# Mutating a minibinder against a single-stranded DNA-binding protein

The target is a single-stranded DNA-binding protein from the Parcubacteria group.

Target sequence: MILLSNLIITFMNKAQLIGNLTKDVELRNTQSGKIVGGVTLATNKTITDQAGNKNKQATFHNLVIWNKAAEILAQYAHKGSKIYVEGEISNRSYDKPDGTKGYVSEIIVQEFEFLDGKAPDGAEPRETTAAPRTAAAAPKKPVGESEQSGTEEISVKNIPF

Starting minibinder: QHHSSYEDAIEEYNARNNAFRFGYAEVMDNGEGKSKKQLNREFWALVRKYMAEYRAKRAARRQ

A model of the two together, with the target as the first chain:
Amino acid sequence: MILLSNLIITFMNKAQLIGNLTKDVELRNTQSGKIVGGVTLATNKTITDQAGNKNKQATFHNLVIWNKAAEILAQYAHKGSKIYVEGEISNRSYDKPDGTKGYVSEIIVQEFEFLDGKAPDGAEPRETTAAPRTAAAAPKKPVGESEQSGTEEISVKNIPF
Amino acid sequence: QHHSSYEDAIEEYNARNNAFRFGYAEVMDNGEGKSKKQLNREFWALVRKYMAEYRAKRAARRQ
Repeated sequence: MILLSNLIITFMNKAQLIGNLTKDVELRNTQSGKIVGGVTLATNKTITDQAGNKNKQATFHNLVIWNKAAEILAQYAHKGSKIYVEGEISNRSYDKPDGTKGYVSEIIVQEFEFLDGKAPDGAEPRETTAAPRTAAAAPKKPVGESEQSGTEEISVKNIPF
Repeated sequence: QHHSSYEDAIEEYNARNNAFRFGYAEVMDNGEGKSKKQLNREFWALVRKYMAEYRAKRAARRQ
């Protein structure tokens, strides 16, 4: 029973969202040579007013995506794309010139999935968590039989912070 | 000119959000060993740089 009392205190910081991109993903290179992607995700909630009318309330989420995941998201998603996003909430402050604090809330994306029913160009894929099937390879990379030359694992889980 | 003034304000607001996002990403990527005060200075310098880039691009489009 000492093992239970010796369990590592596991902190959890996870957001899960399904929404639409408000614009195309923008990419920049950092000074260290990493790639960072930025985009805003809109999620909606249906609200019924007292007259029984249904209205949508939008919430906007700042997404940050790193490295290979950023490239893949930018390549296959566009304004209006519906995606599932899973990541870590990053709440930060900064000092404003007037001496007060400003706050920023972002989601550091760890995983994402395309939910439009067509993640890459072409056929309707099943819900696989792996890279998009050969649909991404058919027009993009005319490599022989395998995609091994580009088969590094595509995941946002190991984004350096 | 009325609508363009309103639309310009929204476009600038969105550009500022991106400047904040990328400025913060850069500072966090390069923040090892730096004090909070130094990181805050670098953050604002990047935000100003990115906004200047945006405004220069916008001015070029409006010619």

All structures and binding outcomes here are computed predictions, and none was measured in an experiment.

## Around target W66 and R28

The first mutant carried A25S, and computed binding went down. A25, on the binder's first helix, had rested against target V36 and W66. With serine there, the binder could not be placed reliably. A methyl group suits such greasy neighbors, whereas a hydroxyl probably gives up water without finding a partner.

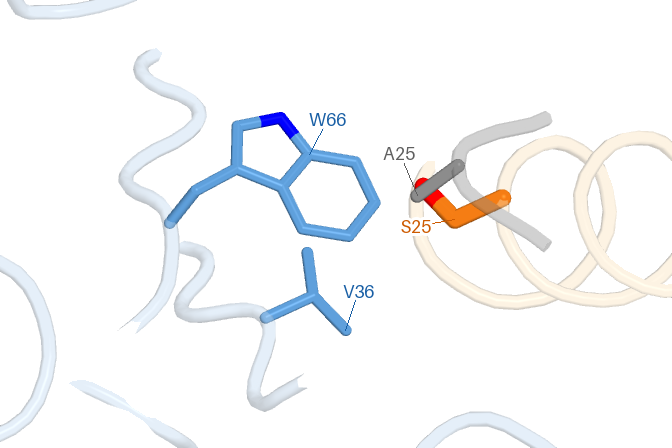
A25S beside target V36 and W66, with the old side chain in gray, the new one in orange and target residues in blue. Here and below, any dashes link polar atoms that lie close in one sampled model; a bond that most other predictions lack is treated as absent in the text.

Y50K, on the second helix, lowered computed binding. The tyrosine had lain against target R28, and the lysine mutant had no dependable docking position. An aromatic ring offers a flat face to arginine's guanidinium group, while lysine brings a flexible chain and a like charge.

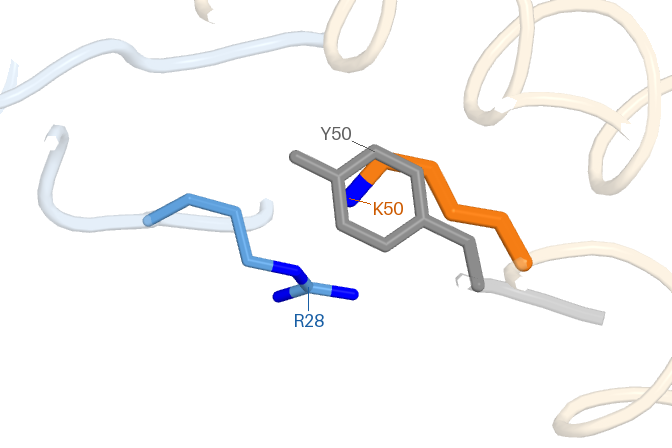
Y50K beside target R28.

With F22V, computed binding fell. The phenylalanine, on the first helix, had covered target E26, R28, V36, G37 and G38, and without it the predicted complex was uncertain. Glycines leave room on a strand's surface for a broad ring, and valine was presumably too short to fill it.

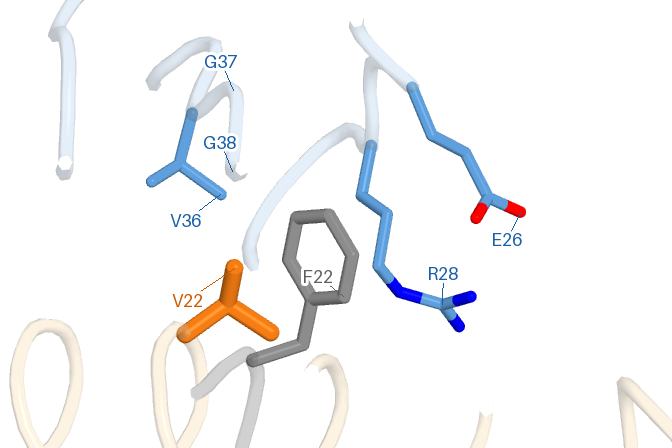
F22V with target E26, R28, V36, G37 and G38.

Y50F left computed binding about where it was. Phenylalanine met target R28 just as tyrosine had. Together with the lysine result, this suggested that the ring mattered and the hydroxyl was dispensable. The starting sequence remained the working design.

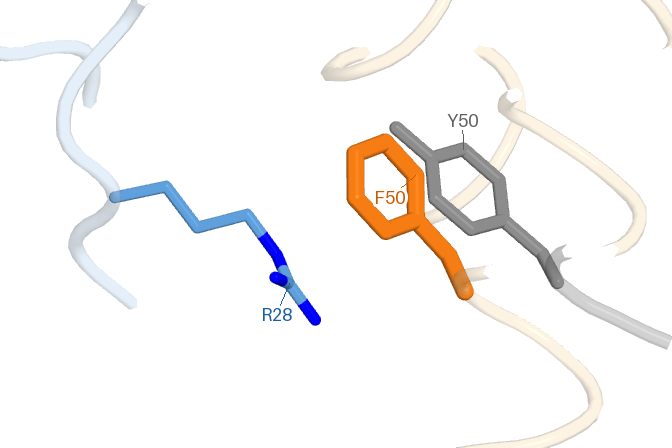
Y50F next to target R28.

## The first helix along the target's strands

Next came R21T, and computed binding went up sharply. The arginine had stretched across target G38, V39, N62 and V64, hydrogen bonding to T40 and N62. Threonine kept the V64 contact and made a hydrogen bond to target E106. Elsewhere, binder N18 settled against target G38, binder F20 reached target V104, and binder N14 bonded to target T22.

A long side chain with many contacts is not always an asset. The compact threonine may have let the helix sit more snugly on the strands. This mutant became the working design.

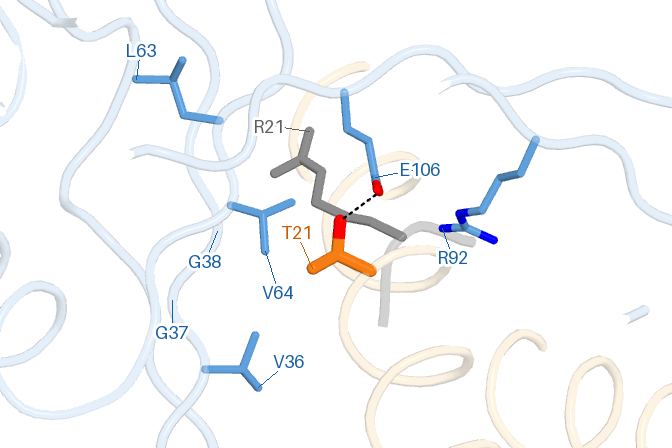
R21T among target V36, G37, G38, L63, V64, R92 and E106.

E11D raised computed binding. The binder's glutamate had made no lasting contact with the target, but aspartate lay against target K23 and formed a salt bridge with it. Binder E7 also paired with target K79, and binder N14 exchanged its bond to target T22 for one to the backbone of T40. The charge was unchanged, so the shorter side chain probably held it in a better place. E11D was carried forward.

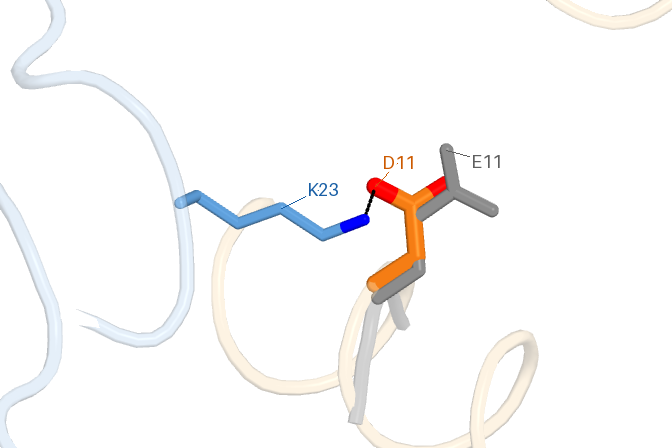
E11D beside target K23.

Computed binding dropped steeply with Y24R. The binder's tyrosine had leaned on target R92. Arginine kept that contact, reached target V104 and formed a salt bridge with target E106, but the binder moved. Farther up the helix, E7 lost target K79, I10 lost target T22, and D11 no longer lay against target K23. The new salt bridge apparently did not make up for that displacement, and a positive charge beside R92 may have added to the cost.

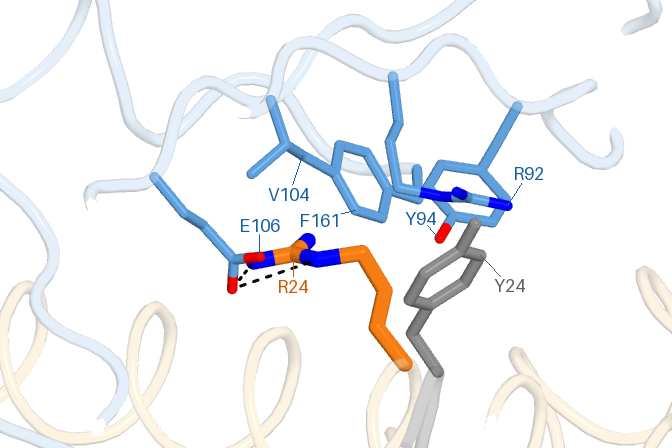
Y24R with target R92, Y94, V104, E106 and F161.

## Around target R28 to V36

The binder mutation E26M sent computed binding up. Glutamate had touched target Q31 and hydrogen bonded to its backbone. Methionine lay along target R28, N29 and T30 instead. Its flexible, nonpolar chain can cover the carbon-rich parts of polar residues, which may have been worth more than an exposed hydrogen bond. Binder D11 lost some contact with target K23 but kept the salt bridge. The working design now held R21T, E11D and E26M.

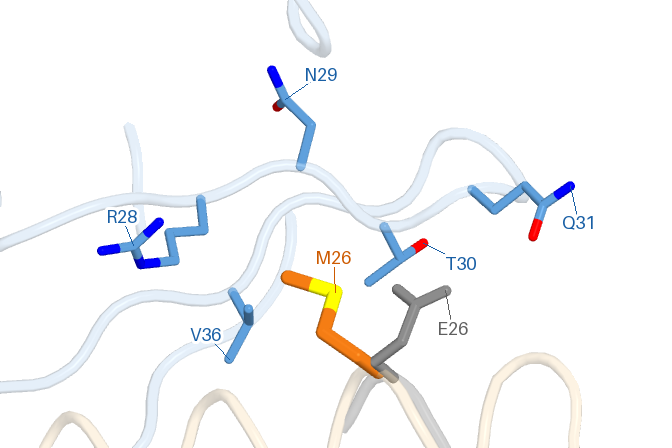
Binder E26M with target R28, N29, T30, Q31 and V36.

A25E brought computed binding down a long way. Alanine's fit against target V36 and W66 gave way to a complex that could not be modelled with confidence. Like serine, glutamate put a polar group on a hydrophobic patch, and its extra bulk and charge plausibly explain the larger fall.

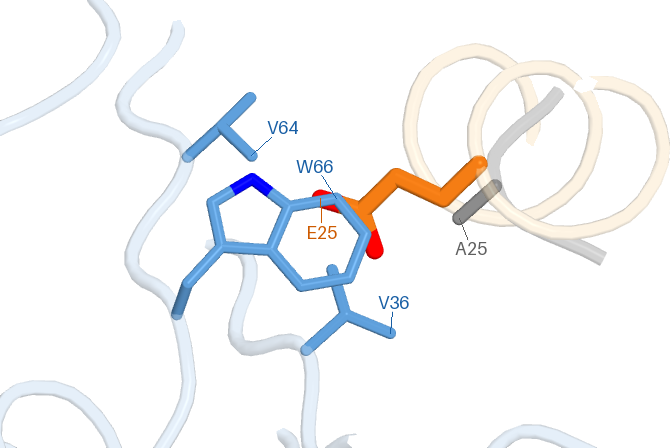
A25E, laid onto the earlier design's pose, with target V36, V64 and W66.

## The middle of the first helix

For Y24P, computed binding fell heavily. The binder lost the ring that had met target R92, and no trustworthy arrangement emerged. Proline lacks the backbone NH that a helix needs, so it may also have distorted the main binding helix.

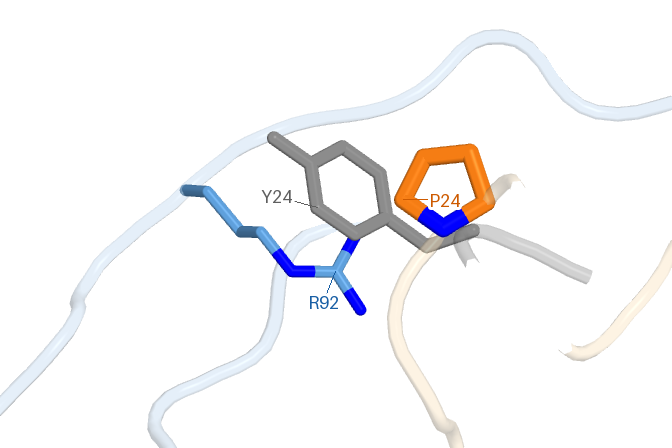
Y24P next to target R92.

F22H took computed binding far below that of the working design. The binder's phenylalanine had been in contact with target E26, R28, V36 and G37. Histidine stayed with E26 and R28 and hydrogen bonded to the E26 backbone, but it let go of V36 and G37. The binder also slid, separating its I10, Y13 and N14 from target T22, T40 and K23, respectively. A smaller, polar ring seemed a poor substitute on the nonpolar part of this site.

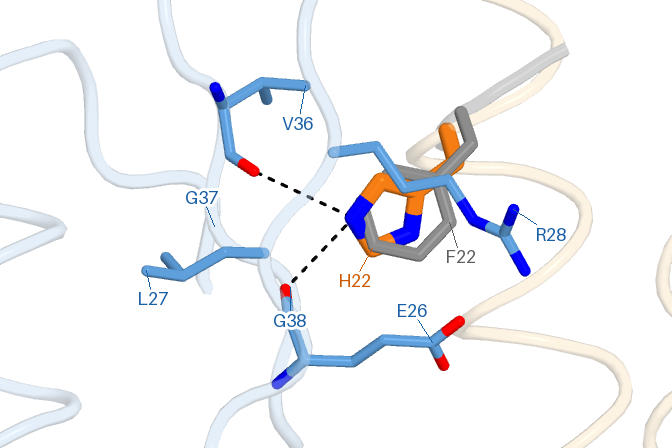
F22H with target E26, L27, R28, V36, G37 and G38.

Computed binding went down with N18H. The binder's asparagine had hydrogen bonded to target E26 and to the backbone of G38 and V39. Histidine touched V39 and bonded to target T40 instead. Binder T21 and F22 picked up contacts, but binder I10 left target T22, and binder Y13 left target T40 and F60. The small amide, able both to donate and to accept hydrogen bonds, probably matched the strand better than the bulkier ring did.

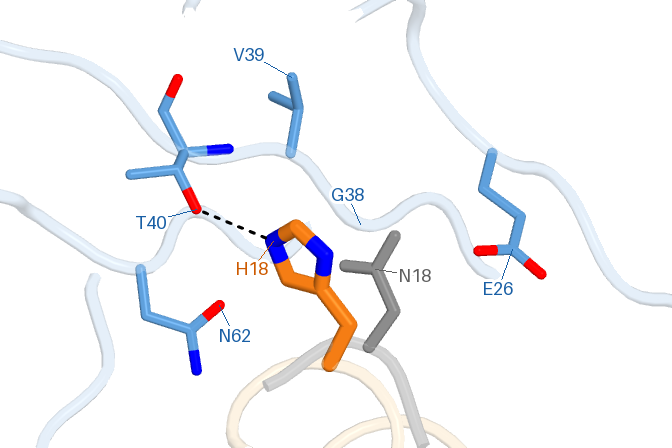
N18H with target E26, G38, V39, T40 and N62.

F22Y produced a large drop in computed binding. Tyrosine still covered target R28, V36 and G37, and it hydrogen bonded to the backbone of target E26 and G38. However, the binder changed position, breaking the bonds from its N17 to target T40 and from its N18 to target E26 and the G38 backbone. Accommodating the hydroxyl seems to have disturbed this network. The same small difference had hardly mattered at binder position 50.

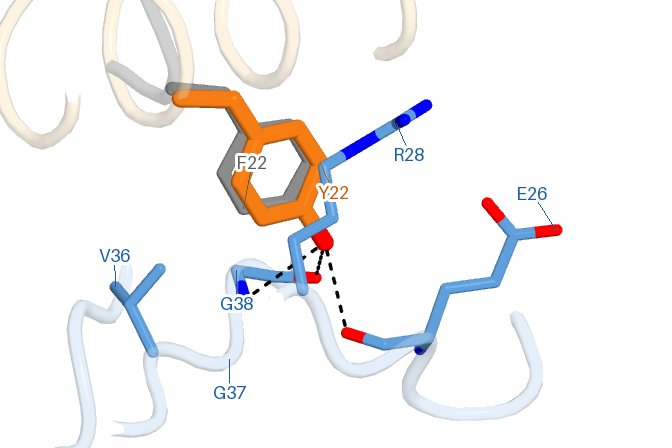
F22Y, with the old binder laid onto the new pose, beside target E26, R28, V36, G37 and G38.

With F22S, computed binding again went down sharply. Nothing ring-sized remained to cover target E26, R28, V36 and G37, and the binder's placement became unclear. Taken together, the substitutions here suggested a site that needs both phenylalanine's size and its nonpolar character.

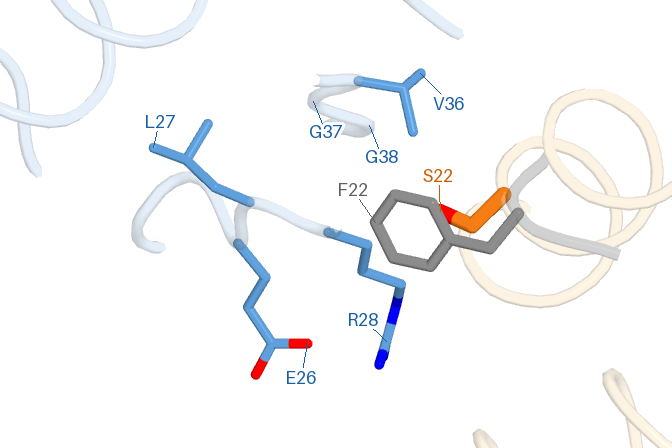
F22S with target E26, L27, R28, V36, G37 and G38.

## Along both helices, from target F60 to W66 and beyond

I10V made little difference to computed binding. Valine touched target T22 and F60, as isoleucine had, so either branched hydrophobic side chain appeared sufficient. The working design kept I10.

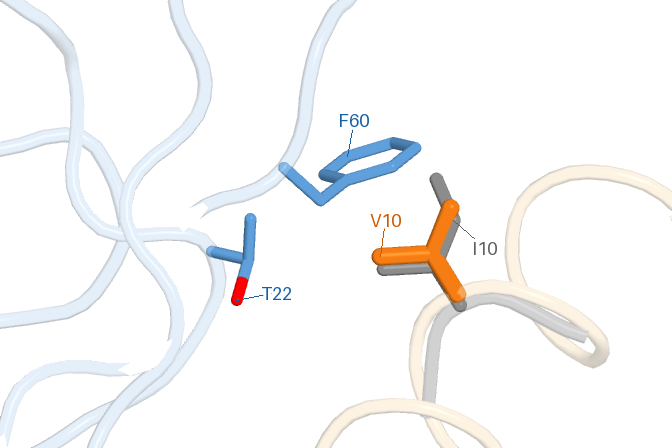
I10V with target T22 and F60.

After D29F, computed binding was much lower. The aspartate, near the end of the binder's first helix, had hydrogen bonded to target T30 and S32 and to the backbone of Q31 and S32, while forming a salt bridge with K34. Phenylalanine lay against target K34 and W66, and binder M28 also reached W66, but those polar bonds were gone. Added hydrophobic contact apparently could not replace a carboxylate that gripped the loop.

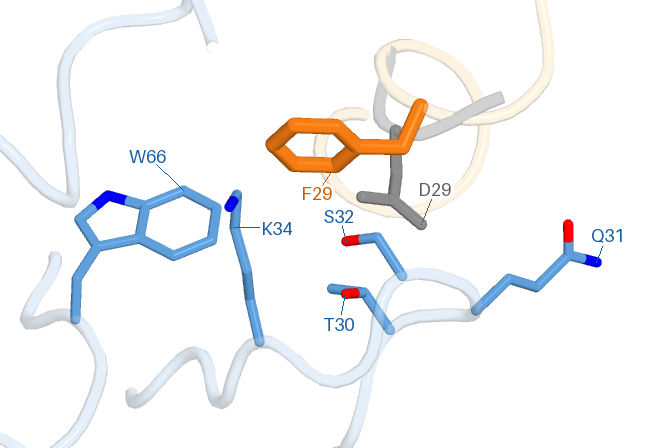
D29F with target T30, Q31, S32, K34 and W66.

Computed binding held roughly steady with Y6F. The binder's tyrosine had only grazed target F60, and phenylalanine made no persistent contact, so there was probably little to lose. The mutation was not kept.

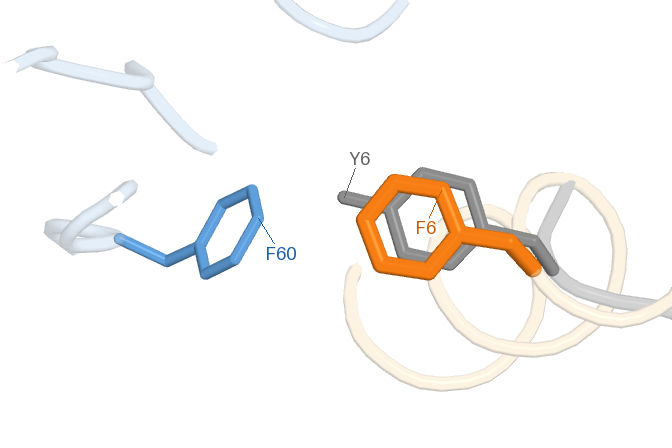
Y6F near target F60.

N17D cut computed binding severely. The binder's asparagine had hydrogen bonded to target T40 and N62, whereas aspartate merely touched N62. Binder I10 also lost target T22, binder Y13 lost target T40, and the salt bridge from binder D11 to target K23 broke. Aspartate has nearly the same shape as asparagine, so the likely causes were its charge and the loss of a hydrogen bond donor.

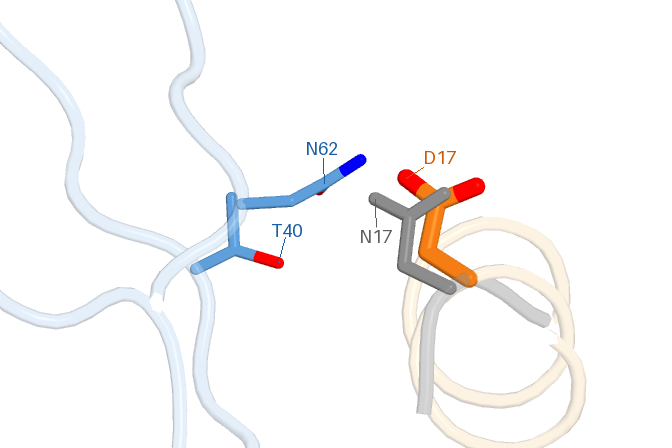
N17D with target T40 and N62.

A56K left computed binding essentially unchanged. Neither alanine nor lysine engaged the target consistently from this spot on the second helix, and the working design kept its alanine.

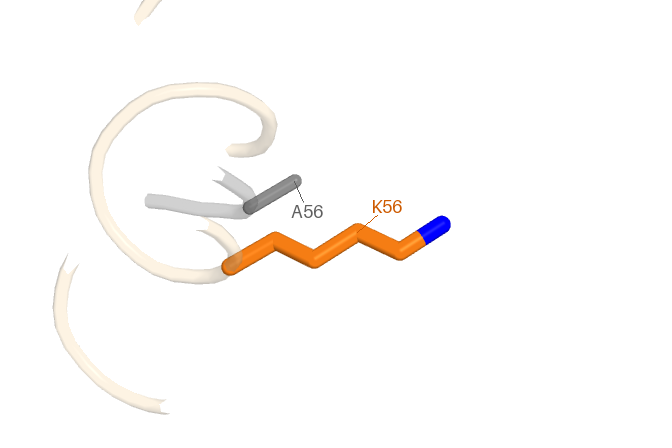
A56K, with no target residue close enough to be drawn.

## The whole interface

The best design combined E11D, R21T and E26M. Its computed binding was far above that of the starting sequence, and its interface was predicted with confidence.

Final minibinder: QHHSSYEDAIDEYNARNNAFTFGYAMVMDNGEGKSKKQLNREFWALVRKYMAEYRAKRAARRQ

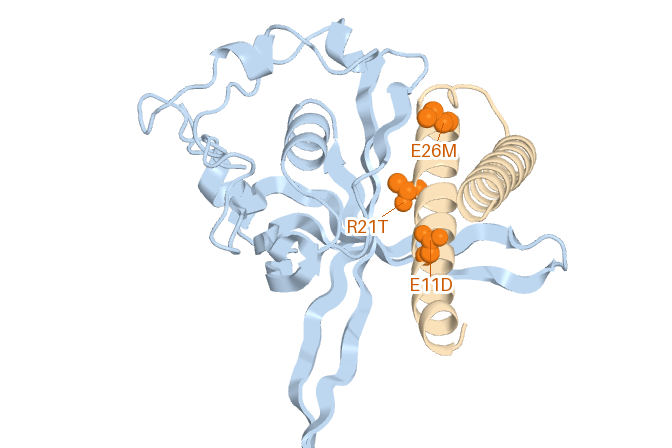
The final complex, with the target in pale blue, the binder in pale orange and the side chains that differ from the start as orange spheres.

The predictions favor a first helix that lies close along the target's strands. At its center, they favor phenylalanine at binder position 22, over target V36 and G37, and alanine at 25, against target V36 and W66. A compact threonine suits position 21 near target V64 and E106, and methionine suits 26 along target R28 to T30.

The favored polar anchors are asparagines at binder positions 17 and 18, bonding to target E26, the G38 to T40 stretch and N62, and aspartates at 11 and 29, facing target K23 and the T30 to K34 segment. Aromatic rings are preferred opposite the target's arginines, with tyrosine at binder position 24 for R92 and tyrosine or phenylalanine at 50 for R28. Position 10 accepts isoleucine or valine, and positions 6 and 56 tolerated the changes tried. Binder F20, N40, F43 and W44 meet the target's Y94 to P97 stretch in the model, but their importance was not tested.

The predictions argue against polar groups at binder positions 22 and 25, a smaller side chain at 22, positive charges at 24 and 50, and proline at 24. They also disfavor an acid at 17 and bulky replacements at 18 and 29. Above all, they favor keeping the whole helix seated, since a new local bond repeatedly failed to pay for contacts lost farther along it.